Reshaping a helical minibinder against a phage associated protein

We start with a 69-residue minibinder that lays two helices against a phage associated protein from Pseudomonadota. All the structures and effects on binding described here come from computational prediction, with none measured at the bench.

Target sequence: MQVLLGEDFKRALKNYPKEDRRKIAEFIAHVQQNGLSGLPGRNKSSDNVPADDPQWLEKVRFAQRHNLWHYHIGIPKYNGGRYGDLTSAYILHYTLCDGFIKIIGFDRHPPFILPDIPK

Starting design: MSKKSKKDKIILEILDEIIDILLDAIIALLNKLPDKSGSEEGKKIEKILKKALKIFEKVLKIYRKIMKK

The predicted pose of the binder on its target:
Amino acid sequence: MQVLLGEDFKRALKNYPKEDRRKIAEFIAHVQQNGLSGLPGRNKSSDNVPADDPQWLEKVRFAQRHNLWHYHIGIPKYNGGRYGDLTSAYILHYTLCDGFIKIIGFDRHPPFILPDIPK
Amino acid sequence: MSKKSKKDKIILEILDEIIDILLDAIIALLNKLPDKSGSEEGKKIEKILKKALKIFEKVLKIYRKIMKK
């Protein structure tokens, strides 16, 4: 599966700590070789917005329009759980497209905040 | 934990440098990818990127194995 990067994410990536960049590169390598199967971390559509979110409808529609997903990348580490559903403090935001993903963000989770998609 | 040999410490330093060089090359290749999939330029970059990522993963596995000793 092809992996692309959003322009804002490309610029931010240069400034992340070395250890974080290594783990991001490992994720990219995994997706290129295996697609989204066999990932250790929790990987979910971002349309699962908390019901009490004051922007619930806007966020659901945005996530569905862009096929927005988020992946628990194990940064700083995985906090336990079972393989395929491990959680971590930091996630990657990506859009799921036909034959590729585009990584667009790297943020803490919680809070439940969706990234901007430039343009 | 057991004391790492002098040879193991030198190997880890070399591997860390190689991992950093590979990571810098991978980041540069990723930054050159076009926004659109399927372009001829993008296909050439992706072919090189796939090889670089595969080597990076192998070197990182060796590094981690020695770190666990």

On the binder's first helix, Asp16, Asp20 and Asp24 face a basic patch made of target Lys18, Arg21 and Arg22, while Ile27 and Leu30 meet target Leu13, Leu5 and Ile28. The second helix sets Leu53, Phe56 and Leu60 against the target's helical surface, and its Arg64 pairs with target Glu26. Each design is built on, and compared with, the best so far, which we call the reference.

1. Ile19Leu+Leu23Ile+Asp35Lys+Leu53Arg is predicted to be strongly deleterious. In the reference, binder Ile19 and Leu23 lie against the basic patch, Asp35 is near target Glu7, and Leu53 covers target Ile28 and Ala29. Putting a charged arginine on that nonpolar surface may be costly, but the design has no reliable placement on the target, so the cause stays open.

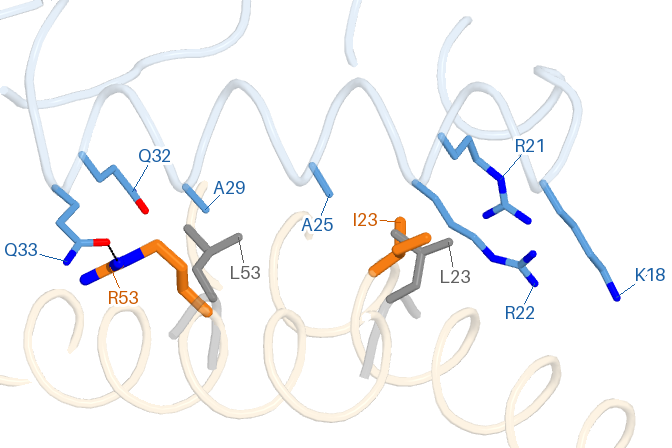
Leu23Ile and Leu53Arg near target Arg21, Arg22 and Ala29, with old side chains in gray, new ones in orange and target residues in blue. In every panel, a dashed line is a polar contact in that particular model; the description keeps to bonds found in a majority of the models.

2. Leu23Asp+Leu30Met+Asn31Gln+Glu57Arg gives a poorer predicted binder. Binder Asp23 forms a salt bridge with target Arg22, Met30 spreads over a wider surface including target Leu13 and Ile24, and Gln31 hydrogen bonds to the backbone of target Lys10. Position 57 trades a hydrogen bond to target Gln33 for a bridge to Glu26. However, the binder shifts, losing the bridges from Asp16 and the packing of Ile19, which may outweigh those gains.

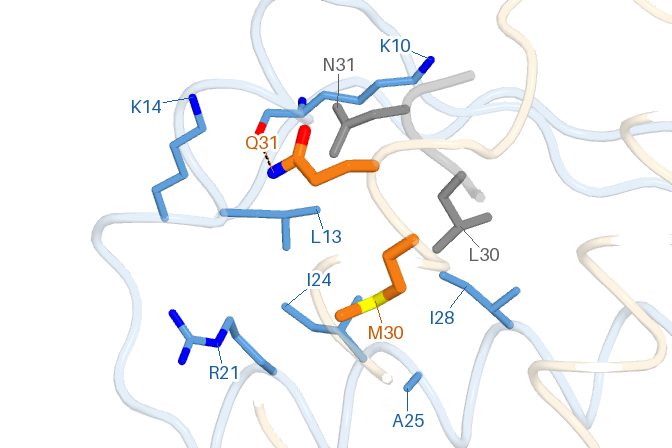
Leu30Met and Asn31Gln with target Lys10, Leu13, Ile24 and Ile28.

3. Pro34Leu, on its own, makes a much poorer predicted binder. This proline, late in the first helix, only grazes target Leu4, and leucine makes fuller contact. Elsewhere, though, binder Leu23 comes off target Arg22, and binder Asp24 loses its bridge to target Arg21. Proline restricts the backbone, so it may help hold a shape that seats the rest of the helix.

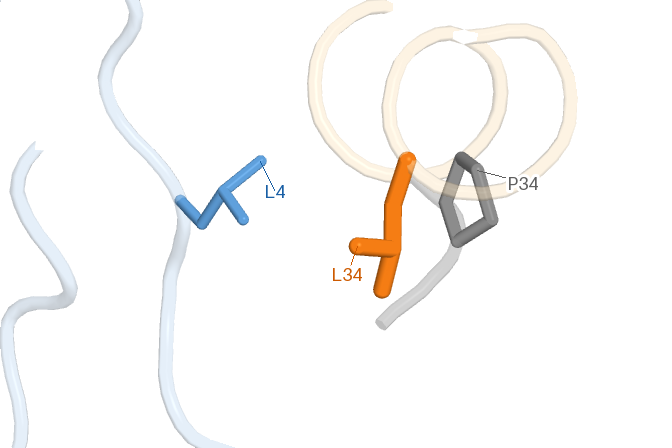
Pro34Leu beside target Leu4.

4. Asn31Gln+Asp35Lys is predicted to be deleterious. Binder Lys35 removes a like-charge encounter with target Glu7 and hydrogen bonds to the backbone of target Lys119. Position 31 still rests on target Lys10 but loses its backbone hydrogen bond there, and binder Glu46 no longer packs against target Gln2. Relieving an apparent repulsion is not enough here, though we cannot say which replacement carries the cost.

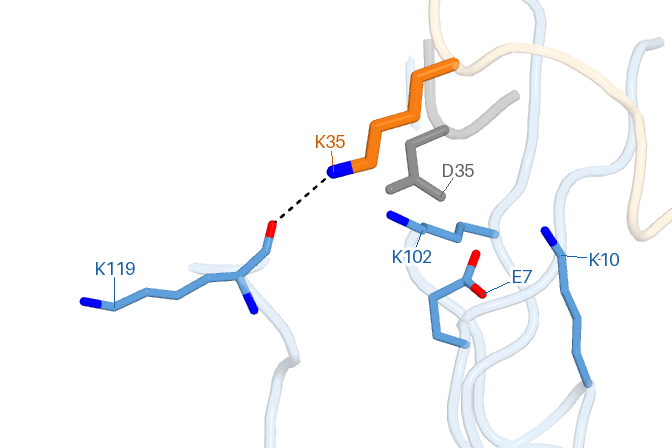
Asp35Lys with target Glu7, Lys10, Lys102 and Lys119.

5. Asp20Glu is predicted to be beneficial, and this design becomes the reference. The aspartate, on the first helix, bridges target Lys18 and Arg22. Glutamate still leans on Lys18 but now bridges target Arg21 and Arg22. The charge is unchanged, so the extra methylene plausibly gives the carboxylate a better reach toward the arginines. Binder Glu57 also settles against target Ala29.

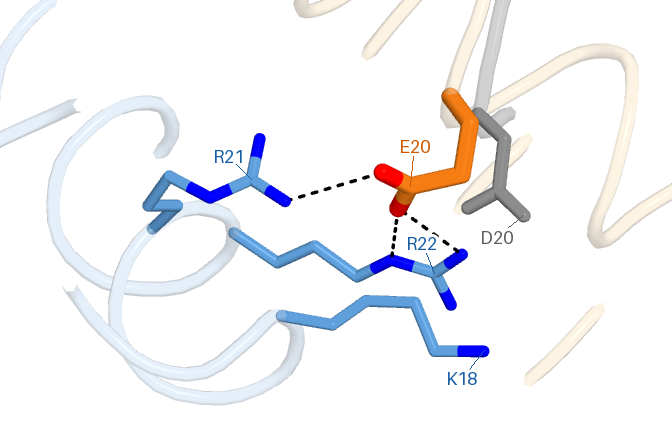
Asp20Glu with target Lys18, Arg21 and Arg22.

6. With Leu23His+Arg64Lys, we get a far poorer predicted binder, with no dependable docked structure. In the reference, binder Leu23 lies on target Arg21 and Arg22, and binder Arg64 bridges target Glu26. A polar ring may suit the arginines' hydrocarbon stems less well, and lysine lacks arginine's broad hydrogen-bonding group. Either could contribute.

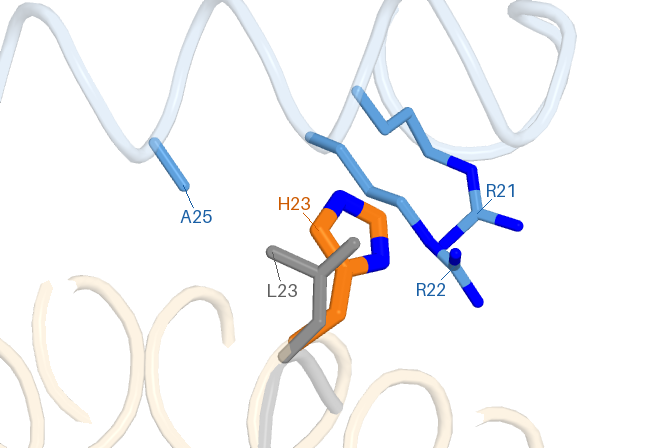
Leu23His, laid onto the earlier design's pose, with target Arg21, Arg22 and Ala25.

7. Ile19Asp+Leu23Trp+Leu33Thr+Glu57Tyr is predicted to be highly deleterious. It replaces the aliphatic side chains lying on target Arg21, Arg22 and Leu4, along with the glutamate that hydrogen bonds to target Gln33. Tryptophan may crowd the arginines, and aspartate offers little nonpolar surface, but the modelled complex is too uncertain to show new contacts.

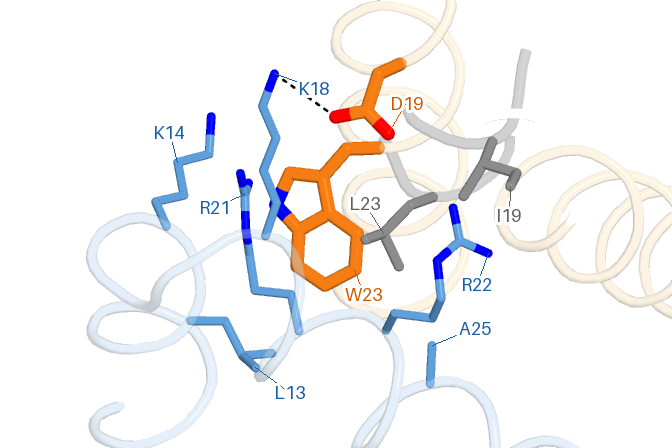
Leu23Trp and Ile19Asp near target Lys18, Arg21, Arg22 and Ala25.

8. Glu20Gln alone yields a much poorer predicted binder, which no longer has a clear position on the target. Glutamine has nearly the size and shape of glutamate, but it is uncharged and cannot form the salt bridges to target Arg21 and Arg22. This comparison suggests that the negative charge itself matters at binder position 20.

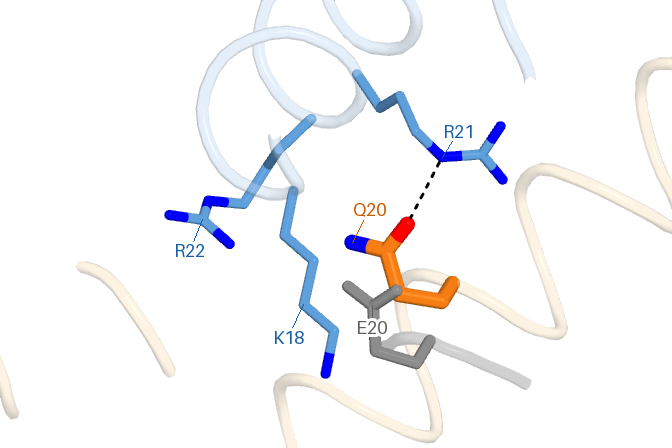
Glu20Gln with target Lys18, Arg21 and Arg22.

9. For Leu33Ile+Glu57Tyr, the predicted effect is strongly deleterious. Binder Leu33 touches target Leu4, whereas isoleucine finds no lasting partner. On the second helix, Tyr57 lies against target Glu26 in place of the glutamate's contacts with target Ala29 and Gln33. Binder Asp16 also loses a backbone hydrogen bond to target Arg22. These losses may add up, but we cannot divide them between the replacements.

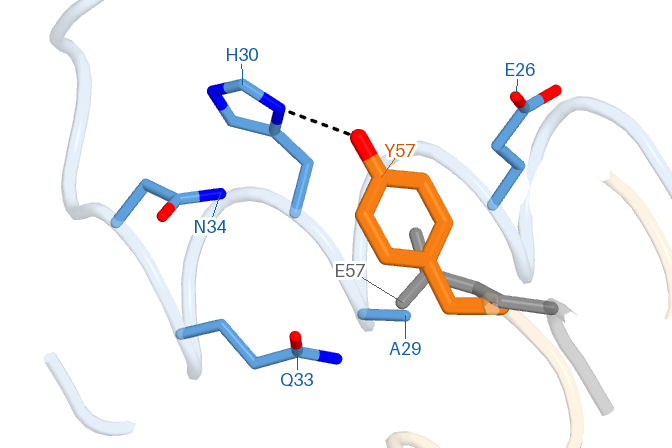
Glu57Tyr with target Glu26, Ala29, His30 and Gln33.

10. Asp16Tyr+Leu23Ile+Glu46Thr+Leu53Val is a far poorer predicted binder and cannot be placed with confidence. Tyrosine removes the charge that pairs binder position 16 with target Lys18 and Arg22, and valine shortens the side chain covering target Ile28 and Ala29. Both are reasonable suspects. Binder Glu46 only skims the target and seems to have less to lose.

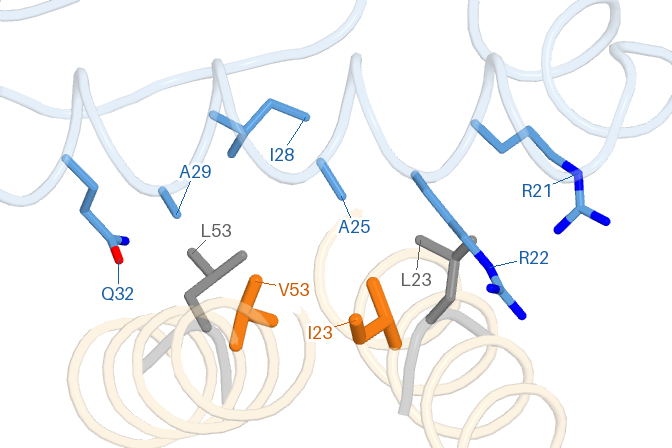
Leu53Val and Leu23Ile, laid onto the earlier design's pose, with target Arg21, Arg22, Ile28 and Ala29.

11. Leu23Ile+Lys50Asn is a better predicted binder, and both replacements join Glu20 in the reference. Binder Ile23 keeps the contacts with target Arg21 and Arg22 and adds Ala25, while Asn50 on the second helix largely withdraws from target Gln32. Binder Asn31 also gains a hydrogen bond to target Lys10. A snugger fit at position 23 is plausible, although neither replacement is tested alone. Leu23Ile also appears in designs 1 and 10, so their losses probably involve its companions.

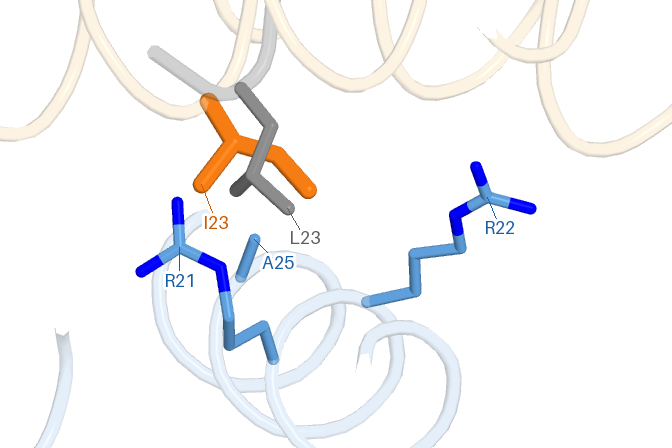
Leu23Ile with target Arg21, Arg22 and Ala25.

12. Asn31Asp+Glu46Met is predicted to be neutral, so the reference stands. Binder Asp31 turns the hydrogen bond with target Lys10 into a salt bridge, but it also brings negative charge close to target Glu7. Attraction and repulsion may roughly cancel. Binder Met46 picks up contact with target Gln2, without an evident net benefit.

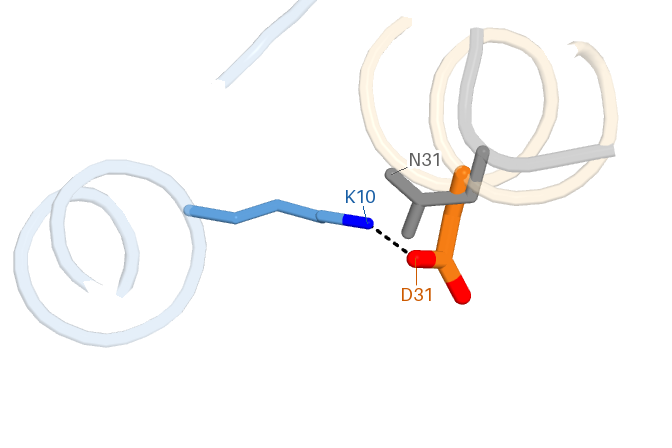
Asn31Asp beside target Lys10.

13. Ser5Thr+Glu20Asp+Asn31Asp+Glu57Met leaves predicted binding about unchanged and is not carried forward. Binder position 5 sits in a loop with no stable target contact, and Asp31 again meets both target Lys10 and Glu7. Binder Asp20 bridges target Lys18 and Arg22, while Met57 rests on target Glu26 and Ala29. The shorter acid is thus tolerated at position 20 in this setting, though the other replacements could mask a cost.

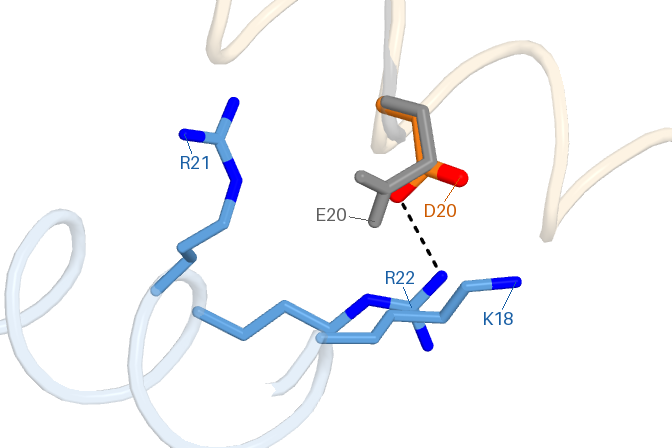
Glu20Asp with target Lys18, Arg21 and Arg22.

14. Glu57Met by itself is predicted to be neutral, and we keep the reference. Methionine gives up the hydrogen bond to target Gln33, stays on target Ala29 and adds packing against target Glu26. That hydrogen bond appears dispensable when a flexible nonpolar chain supplies other contact.

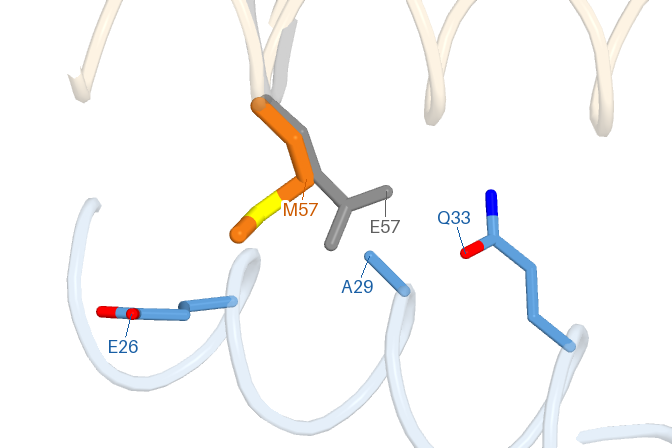
Glu57Met with target Glu26, Ala29 and Gln33.

15. Leu30Val+Leu53Ser+Leu60Thr+Arg64His is predicted to be severely deleterious. Binder Val30 still reaches target Leu5 and Ile28, and Ser53 still touches target Ala29 and Gln32, adding Gln33. But Thr60 loses the packing against target Glu26, and His64 loses the bridges to target Glu19 and Glu26. The binder shifts, and its Asp16 and Ile19 lose contacts at the basic patch. Smaller, polar side chains may leave the second helix poorly anchored.

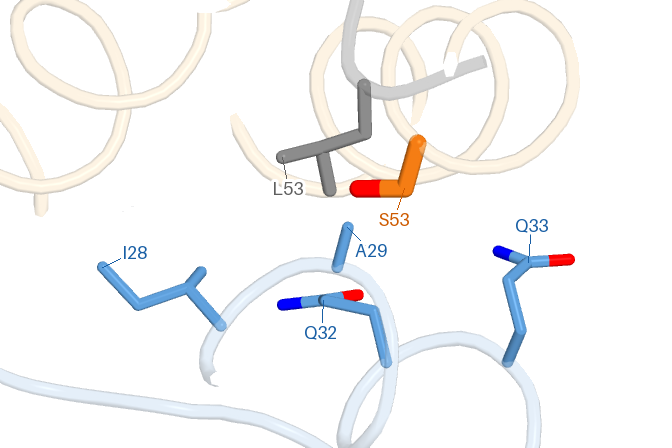
Leu53Ser with target Ile28, Ala29, Gln32 and Gln33.

16. Ile19Trp+Leu33Phe produces a much poorer predicted binder. In the reference, these first-helix residues touch target Arg22 and Gln2, respectively. Large, rigid rings may not fit where the aliphatic chains do, but with no trustworthy model of this complex, contacts cannot confirm it.

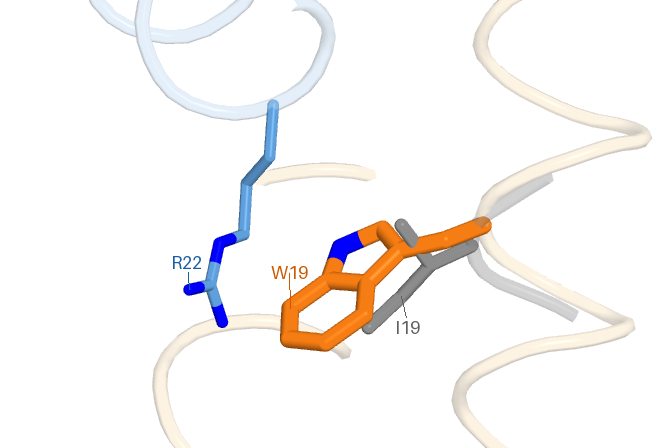
Ile19Trp beside target Arg22.

17. Ile19Leu+Ile27Val+Leu53Ile+Glu57Met is predicted to be beneficial and becomes the reference. Binder Leu19 stays on target Arg22, and position 27 moves from target Leu13 to Leu5 and Lys10. Binder Ile53 adds target Gln33 to its contacts with Ala29 and Gln32, while Met57 covers target Glu26 and Ala29. Binder Leu30 and Pro34 also gain contact with the target strand at Val3 and Leu4. Since Glu57Met alone is neutral, the gain probably needs at least one of the other replacements.

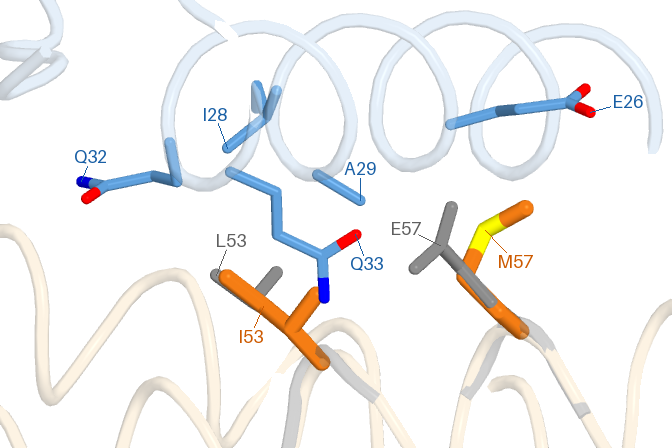
Leu53Ile and Glu57Met with target Glu26, Ala29, Gln32 and Gln33.

Design 17 is the best overall, and a far better predicted binder than the starting design. It carries Ile19Leu+Asp20Glu+Leu23Ile+Ile27Val+Lys50Asn+Leu53Ile+Glu57Met.

Final design: MSKKSKKDKIILEILDEILEILIDAIVALLNKLPDKSGSEEGKKIEKILNKAIKIFMKVLKIYRKIMKK

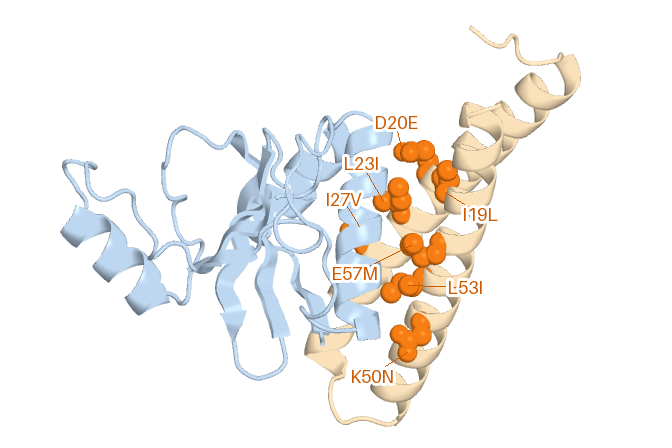
The whole final complex, with the target in pale blue, the binder in pale orange and side chains that differ from the start as orange spheres.

So what does this target want? The predictions favor acids at binder positions 16, 20 and 24, facing target Lys18, Arg21 and Arg22. The evidence is cleanest at position 20, where glutamate does best, aspartate is workable and glutamine is very costly. Beside these acids, they favor medium-sized aliphatic chains, with Leu19 and Ile23 along the target's arginines and Val27 and Leu30 reaching its strand.

On the second helix, the favored design packs Ile53, Phe56 and Leu60 against the target and keeps Arg64 paired with target Glu26. There is some latitude at binder position 57, which accepts glutamate or methionine, and apparently at 31, which takes asparagine or aspartate.

The predictions argue against neutralizing binder position 20 or exchanging Pro34 for leucine. Less firmly, because these replacements come in groups, they disfavor aromatic rings at 19 and 23, arginine or small side chains at 53, and shorter ones at 60 and 64. Throughout, the predicted gains come with modest changes in length and branching that preserve the charge pairing at the basic patch.